Scientist: A lone glycine sits among charged and hydrophobic side chains at a helical site on this Verrucomicrobiota outer membrane protein. The binder is a nanobody, and both chains are numbered sequentially.

Target: MKRFNTLLATLSAIFMAVTSLQAAENDVIVTVMVDDALGSYYKVQDFLAEMEKSEEEARKKAAEIEAEGTALVEQFQELREQANSDILMEEAKQEATQDAQAKMQEIQAKEQELRQFVGNTRQQFASRRQQQLNLFYQEIAEVIAEIAAERKATLVIDITARAGDGRAPVLYTDGSYDITPVVIERINVDAPVAEEAPAE

Starting nanobody: QVQLQESGGGLVQAGGSLRLSCAASGSISSDDVMGWYRQAPGKEREFVAAIIDEIYAKYADSVKGRFTISRDNAKNTVYLQMNSLKPEDTAVYYCAVSEGLFSPFYYWGQGTQVTVSS

Modelled complex:
Amino acid sequence: MKRFNTLLATLSAIFMAVTSLQAAENDVIVTVMVDDALGSYYKVQDFLAEMEKSEEEARKKAAEIEAEGTALVEQFQELREQANSDILMEEAKQEATQDAQAKMQEIQAKEQELRQFVGNTRQQFASRRQQQLNLFYQEIAEVIAEIAAERKATLVIDITARAGDGRAPVLYTDGSYDITPVVIERINVDAPVAEEAPAE
Amino acid sequence: QVQLQESGGGLVQAGGSLRLSCAASGSISSDDVMGWYRQAPGKEREFVAAIIDEIYAKYADSVKGRFTISRDNAKNTVYLQMNSLKPEDTAVYYCAVSEGLFSPFYYWGQGTQVTVSS
């Protein structure tokens, strides 16, 4: 009775083929919202808070320089009034004219000091922000690669990425392969206890 | 040659808000100062606010906490967000540009009317 054994062997082969097809469904392309992960990363939040404090200190210093310049302008205006007086002696008007010219030079120096401070501060903050955010991106990218390996993913797509024209290169995802929550949990494993919702 | 065009003025009730814009045509450096002045009927033109780059802003005491100046260097445009408006804010608002905060303003716009009714 060879026909019964052949039929049983054939059904077993079909069943094993169907089982193998279902196992292949675990090889998927995953997505991540890198900008959301950056915004939720406690080290990014701490850095942005430090940047805000440094920016406030810089604004206070700029306001001090501006106040000094304003005081010099007020002194200059008084000296110009004296230089144009109908009441003062000619020697007093000439002295006021000379003092006004010297005050003008002090004002111009203060203007340059304020301008240099504001420009240098802007440059320093832009450079520091770019450098630090690049380092945090590299940390997140390493965690993403670890998670991708655990899931046997061969490609991770950042769905928050934008092309140079501002358009999203990813037009659709159903969200079923989104690893963003797992990335956020893992990058924050050392975050302080009782941390509330991340700041934006 | 720089030309300044203000927009966004109008009639608003006391407590309301307006946003003024001023677009500059021509070459303006990020180091140039852009600002706003206003002139009420029968009064001299007075300083309202000025901004250096996109970072440092100075305000007249009468508008601190209510007005916010901002600047978009890429668009050569300065903005004035005016909140909690009072009848005393009624004036023609002028956009202006200077080479420095303590220097004369060299370029002026035509002005935009802001009227605040009680």
């Amino acid at each position: 009775m060879k026909r019964f054994n052949t039929l049983l062997a054939t059904l077993s082969a079909i069943f094993m083929a169907v089982t193998s097809l279902q196992a292949a469904e675990n090889d998927v392309i995953v997505t991540v919202m890198v900008d959301d992960a950056l915004g939720s990363y406690y080290k990014v939040q701490d850095f942005l808070a430090e940047m805000e404090k440094s920016e406030e200190e810089a604004r206070k210093k700029a306001a001090e320089i501006e106040a000094e310049g304003t005081a010099l302008v007020e002194q200059f205006q008084e000296l110009r009034e004296q230089a144009n007086s109908d009441i003062l002696m000619e020697e007093a008007k000439q002295e006021a004219t000379q003092d006004a010219q010297a005050k003008m030079q002090e004002i111009q120096a203060k203007e340059q000091e304020l301008r240099q401070f504001v420009g240098n501060t802007r440059q320093q903050f832009a450079s520091r922000r770019q450098q630090q955010l690049n380092l945090f991106y590299q940390e997140i990218a390493e965690v993403i690669a670890e998670i991708a390996a655990e899931r046997k993913a061969t490609l991770v797509i950042d769905i928050t990425a934008r092309a140079g024209d501002g358009r999203a290169p990813v037009l659709y995802t159903d969200g079923s392969y989104d690893i963003t929550p797992v990335v956020i949990e893992r990058i924050n494993v050392d975050a302080p206890v009782a941390e509330e919702a991340p700041a934006e | 040659q720089v030309q300044l065009q203000e927009s966004g003025g109008g009639l608003v009730q006391a407590g309301g808000s307006l946003r003024l814009s001023c677009a500059a045509s021509g070459s303006i450096s990020s180091d140039d100062v852009m600002g706003w002045y206003r002139q009420a009927p029968g009064k001299e033109r007075e300083f309202v606010a000025a901004i250096i780059d996109e970072i440092y802003a100075k305000y007249a005491d009468s508008v601190k906490g209510r007005f916010t100046i901002s600047r978009d260097n890429a668009k050569n445009t300065v903005y004035l967000q005016m909140n909690s408006l009072k009848p005393e804010d009624t004036a023609v608002y002028y956009c202006a540009v200077s080479e420095g905060l303590f220097s004369p303003f060299y370029y002026w716009g035509q002005g935009t009317q802001v009227t605040v009714s009680s």

Colleague: Every structure and binding effect here is a computed prediction, with no laboratory measurement behind it.

Scientist: What do Ile52Arg in CDR2 and Leu101Pro in CDR3 do?

Colleague: They are predicted to be strongly deleterious, leaving no reliable pose. Ile52 originally rests against target Leu114 and Val118, a hydrophobic patch ill suited to a charge. Leu101 touches Leu114 and hydrogen-bonds to target Glu111 through its backbone, which proline could disturb. Either mutation may be responsible.

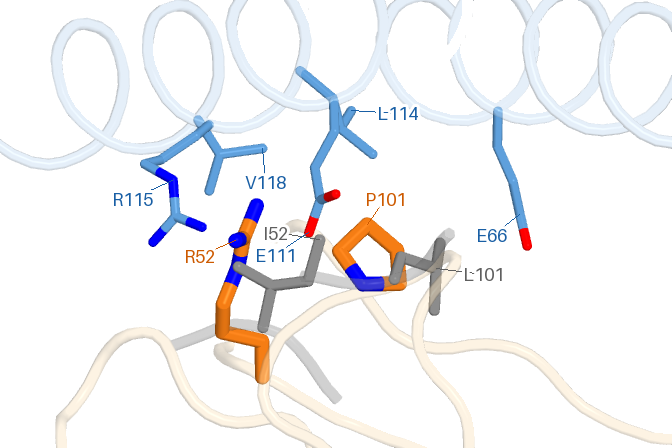
Ile52Arg and Leu101Pro near target Glu111, Leu114 and Val118, with old side chains gray, new ones orange and target residues blue. Each close-up shows one of several predicted models, with close polar atoms joined by dashes; the text goes by what most predictions agree on, which may be fewer bonds.

Scientist: And Leu101Trp with Phe102Thr, both in CDR3?

Colleague: The modelled interface deteriorates sharply, and the nanobody's placement becomes uncertain. Phe102 normally covers the glycine, target Gly69, along with Val73 and Ile107. Threonine probably cannot fill that space, while tryptophan may crowd its surroundings.

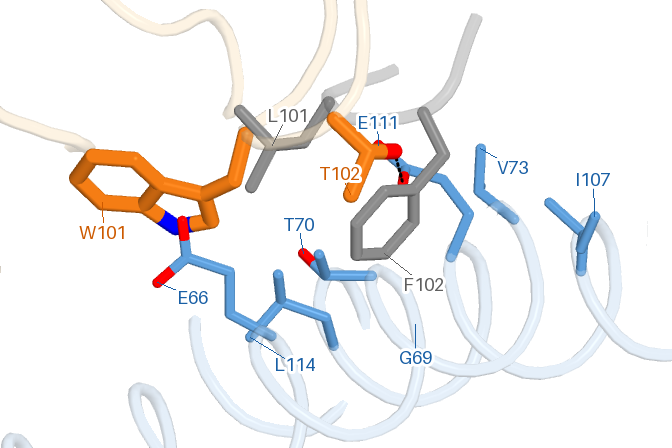
Leu101Trp and Phe102Thr beside target Gly69, Val73, Ile107 and Leu114.

Scientist: What about reversing a CDR3 charge with Glu99Arg?

Colleague: It is predicted to be neutral. Both residues hydrogen-bond to target Arg115 through the backbone, which may explain the tolerance. New salt bridges from nanobody Asp31 to Arg115 and Glu54 to target Arg122 bring no net gain.

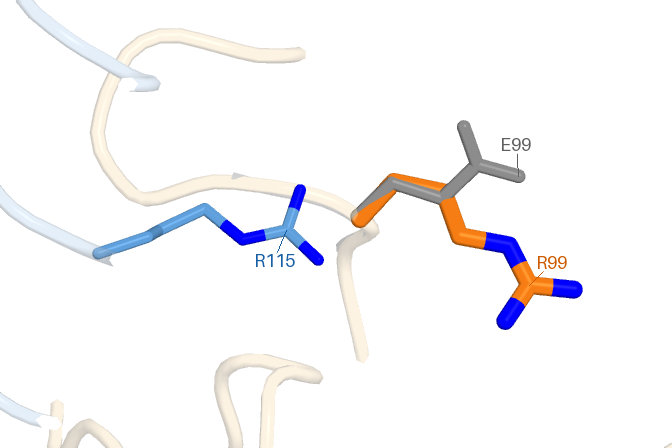
Glu99Arg beside target Arg115.

Scientist: How do Ile55Gly and Lys58Tyr fare in CDR2?

Colleague: They come out behind in the prediction, in a different pose. Glycine gives up Ile55's contact with target Arg122. Lys58's salt bridge to target Glu66 and hydrogen bond to Thr70 disappear, and tyrosine lies against target Met104 and Gln108 instead. Both losses plausibly matter.

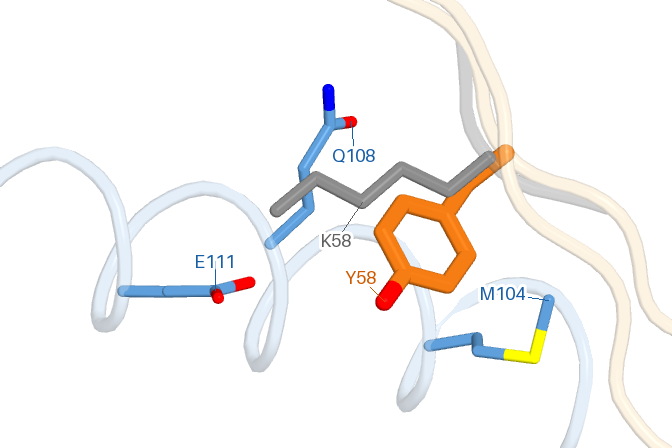
Lys58Tyr near target Met104 and Gln108, with the old binder laid onto the new pose.

Scientist: Ser30Tyr in CDR1 with Tyr56Asp in CDR2?

Colleague: They are predicted to destabilize the complex severely, and no dependable pose emerges. Ser30 only grazes target Arg122, whereas Tyr56 lies across target Ala62, Ala63 and Glu66. Aspartate would remove that ring and bring negative charge near Glu66, though the pairing leaves the cause open.

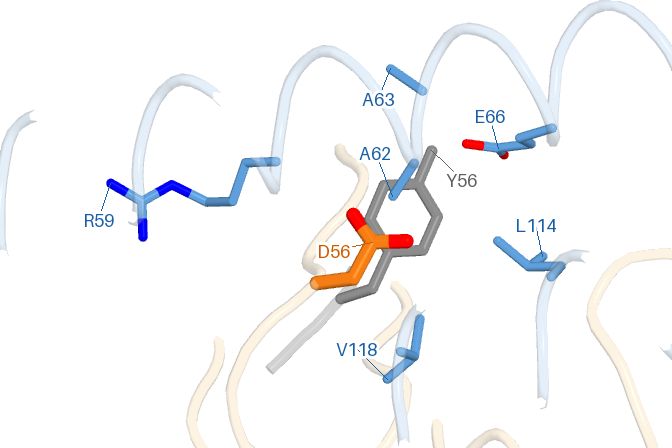
Tyr56Asp near target Ala62, Ala63 and Glu66.

Scientist: What happens with Gly100Ala and Ser103Ala in CDR3?

Colleague: This mutant falls far behind in the prediction and cannot be placed reliably. Both original residues merely brush target Glu111, and Gly100 also Arg115, so contacts explain little. The loop may need glycine's flexibility or serine's hydroxyl.

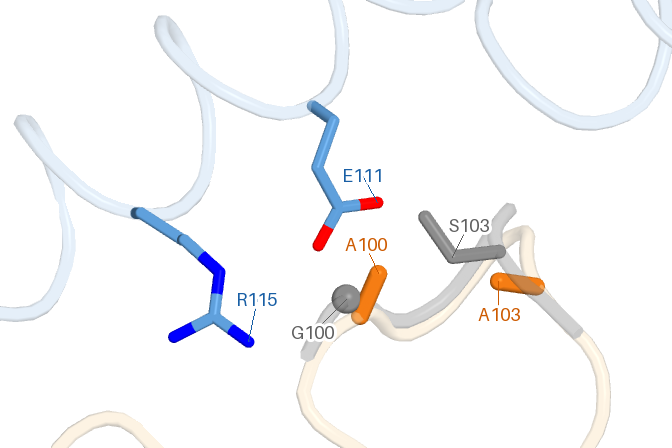
Gly100Ala and Ser103Ala near target Glu111 and Arg115.

Scientist: And Asp53Asn in CDR2?

Colleague: It is predicted to be beneficial and becomes the current lead. Asparagine stays against target Arg122 but loses the salt bridge, which neighbouring nanobody Glu54 takes over. Perhaps one acid serves that arginine better than two adjacent ones.

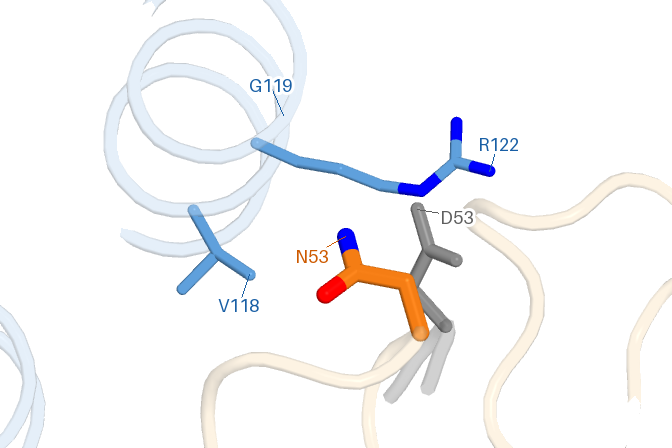
Asp53Asn near target Val118 and Arg122.

Scientist: On that background, Ile52Pro with Phe102Glu?

Colleague: The modelled interface deteriorates badly, with no credible pose. Proline may distort CDR2 where Ile52 meets target Leu114 and Val118. Glutamate would replace Phe102's ring with an acid between target Glu66 and Glu111, inviting repulsion.

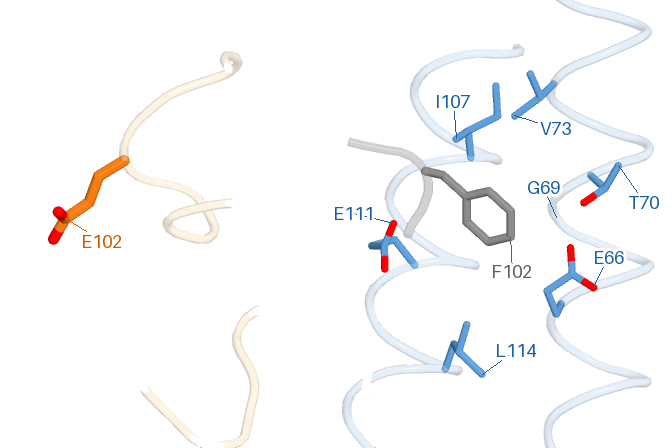
Phe102Glu near target Glu66, Gly69 and Glu111, with the variant laid onto the earlier pose.

Scientist: Ile52Ser with Tyr56Phe?

Colleague: The pair is predicted to be highly deleterious, leaving the binding geometry unresolved. Serine offers little to target Leu114 and Val118, and phenylalanine lacks the hydroxyl that presumably makes Tyr56's current hydrogen bond to target Glu66. Their effects cannot be separated.

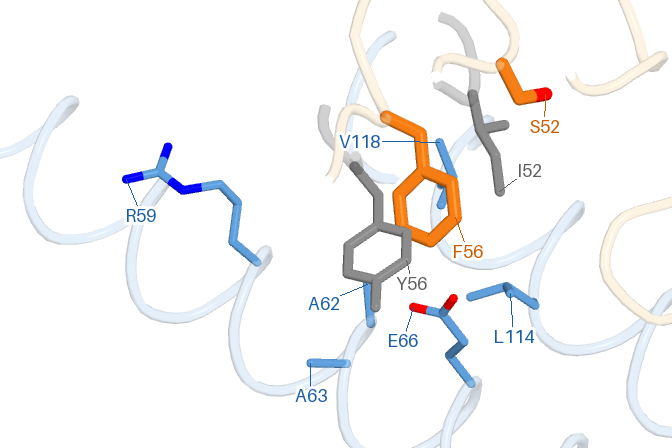
Ile52Ser and Tyr56Phe near target Glu66, Leu114 and Val118.

Scientist: What about Ala57Leu in CDR2 together with Glu99Arg?

Colleague: They come out ahead in the prediction, and both enter the current lead. Leucine reaches target Arg59, where alanine had no lasting contact, while Arg99 keeps the backbone bond to Arg115. CDR2 resettles: Ile52 leaves target Leu114 and Val118, Ile55 gains Ala58, and Glu54 gains a backbone hydrogen bond to Arg59, though it nears target Glu55. Glu99Arg's earlier neutrality points toward leucine, but that was on another background.

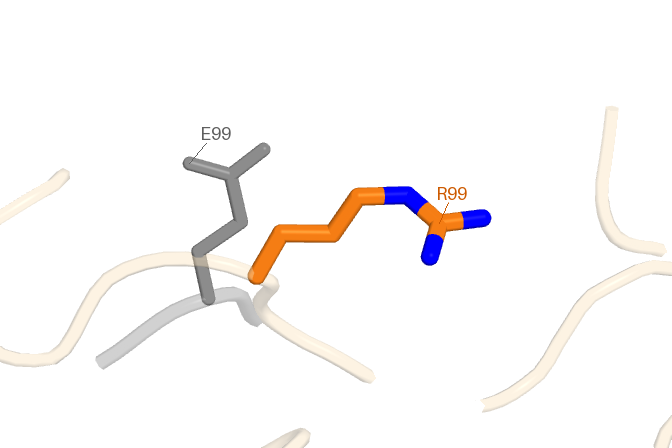
Glu99Arg, with the old binder laid onto the new pose and no target residue close enough to draw.

Scientist: Tyr56Asn by itself?

Colleague: It is predicted to destabilize the complex greatly, and no trustworthy pose remains. In the current lead, Tyr56 hydrogen-bonds to target Glu66 and leans on Val118. Asparagine can form hydrogen bonds too, but probably lacks the reach and ring surface.

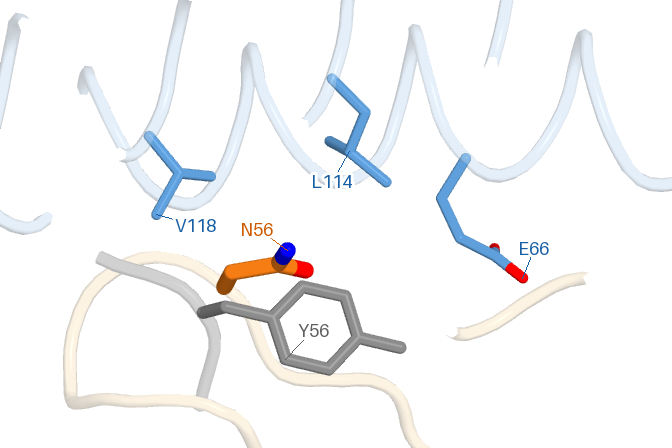
Tyr56Asn near target Glu66, Leu114 and Val118.

Scientist: Asp31Glu in CDR1 with Ile55Ala?

Colleague: The mutant lands far behind in the prediction, without a settled pose. Asp31 contacts target Arg115 through a backbone hydrogen bond, which glutamate could retain. Ile55 now nestles among target Ala58, Val118, Thr121, Arg122 and Phe125, so alanine would likely leave a cavity.

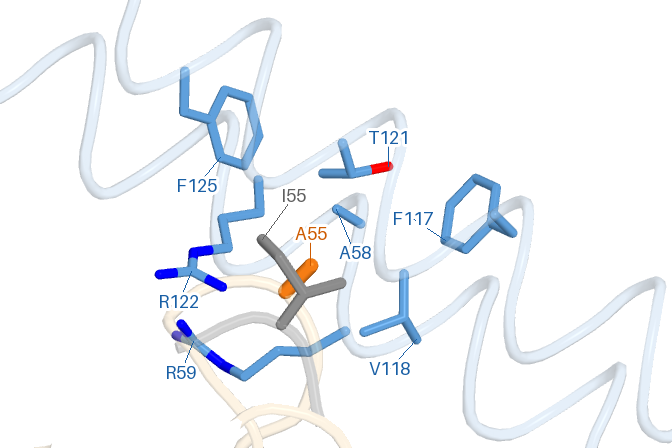
Ile55Ala among target Ala58, Val118, Thr121, Arg122 and Phe125.

Scientist: Ile52Leu with Tyr106Asp in CDR3?

Colleague: The modelled interface improves, and both are carried forward. Direct contacts do not explain it: either residue at 52 only skims target Arg115, and neither at 106 holds a target contact. Nanobody Tyr56 shifts from target Val118 to Leu114 and loses its Glu66 hydrogen bond, while Glu54 moves away from target Glu55, possibly easing repulsion.

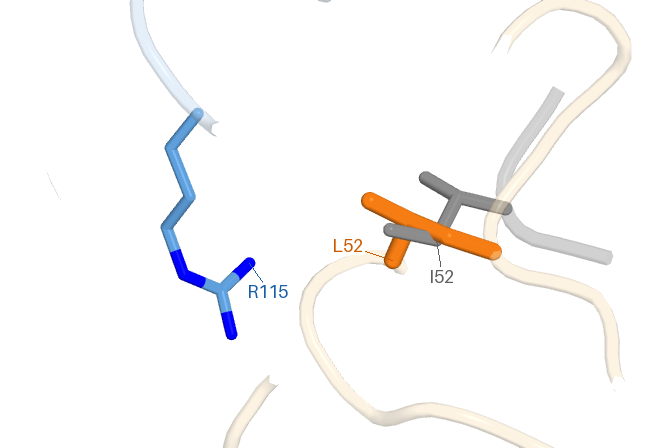
Ile52Leu near target Arg115.

Scientist: Asp31Glu with Phe102Tyr?

Colleague: Together they are predicted to be neutral, so the current lead stands. Glu31 adds a salt bridge to target Arg115. Tyr102 still covers target Gly69, trades Leu114 for Val73, and hydrogen-bonds to the backbone of Ile65. Keeping the ring seems sufficient, and glutamate's apparent tolerance casts suspicion on Ile55Ala in the earlier pair.

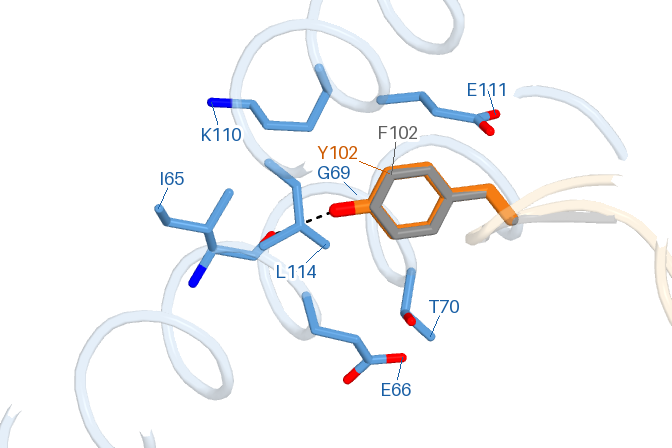
Phe102Tyr near target Ile65, Gly69 and Leu114.

Scientist: Leu57Arg?

Colleague: It is predicted to be strongly deleterious. Leucine rests against target Arg59, whereas arginine brings its own positive charge close to it, so repulsion is the likely cause.

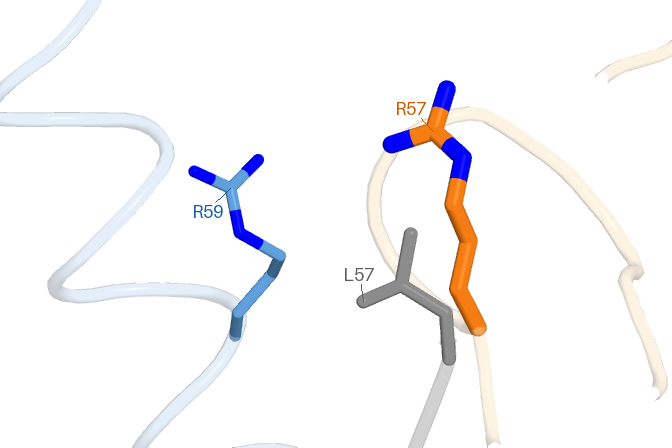
Leu57Arg beside target Arg59.

Scientist: And Leu101Trp alone?

Colleague: The modelled interface deteriorates markedly. The backbone bond to target Glu111 survives, but tryptophan lies against Glu66, abandoning leucine's packing with Glu111, Leu114 and Arg115. Nanobody Ile55 also loses target Val118, and Phe102's added contacts do not compensate. The ring appears too bulky for leucine's niche.

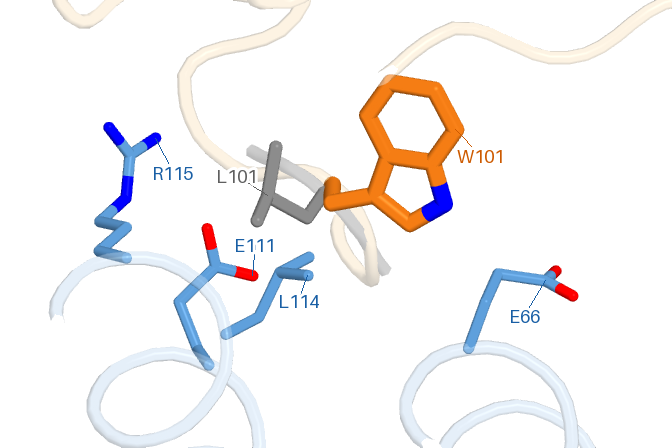
Leu101Trp near target Glu66, Glu111, Leu114 and Arg115.

Scientist: Which design is best overall?

Colleague: The one carrying Ile52Leu, Asp53Asn, Ala57Leu, Glu99Arg and Tyr106Asp. It comes out far ahead of the start in the prediction, with a confidently modelled interface.

Final nanobody: QVQLQESGGGLVQAGGSLRLSCAASGSISSDDVMGWYRQAPGKEREFVAAILNEIYLKYADSVKGRFTISRDNAKNTVYLQMNSLKPEDTAVYYCAVSRGLFSPFDYWGQGTQVTVSS

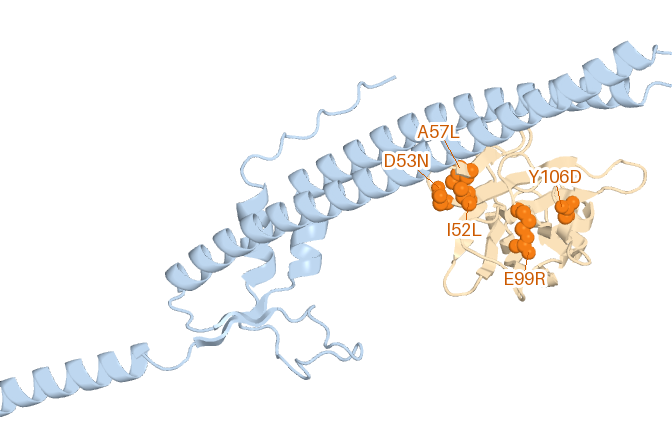
The final complex, with the target pale blue, the binder pale orange and side chains that differ from the start as orange spheres.

Scientist: So what does this target want from a binder?

Colleague: The predictions favor hydrophobic packing bordered by complementary charges. In CDR3, that means an aromatic ring at 102 over target Gly69, and leucine at 101 against target Leu114, with its backbone bonded to Glu111. In CDR2, they favor isoleucine at 55 near target Val118 and Phe125, tyrosine at 56 across Glu66 and Leu114, and leucine at 57 against Arg59. Nanobody Lys58 pairs with target Glu66, and Glu54 with Arg122, alongside a neutral residue at 53.

They disfavor positive charge at 57, tryptophan at 101 and a small polar residue at 56. On the weaker evidence of paired mutations, keep 52 aliphatic, preserve Gly100 and Ser103, and avoid shrinking 55 or removing the ring at 102.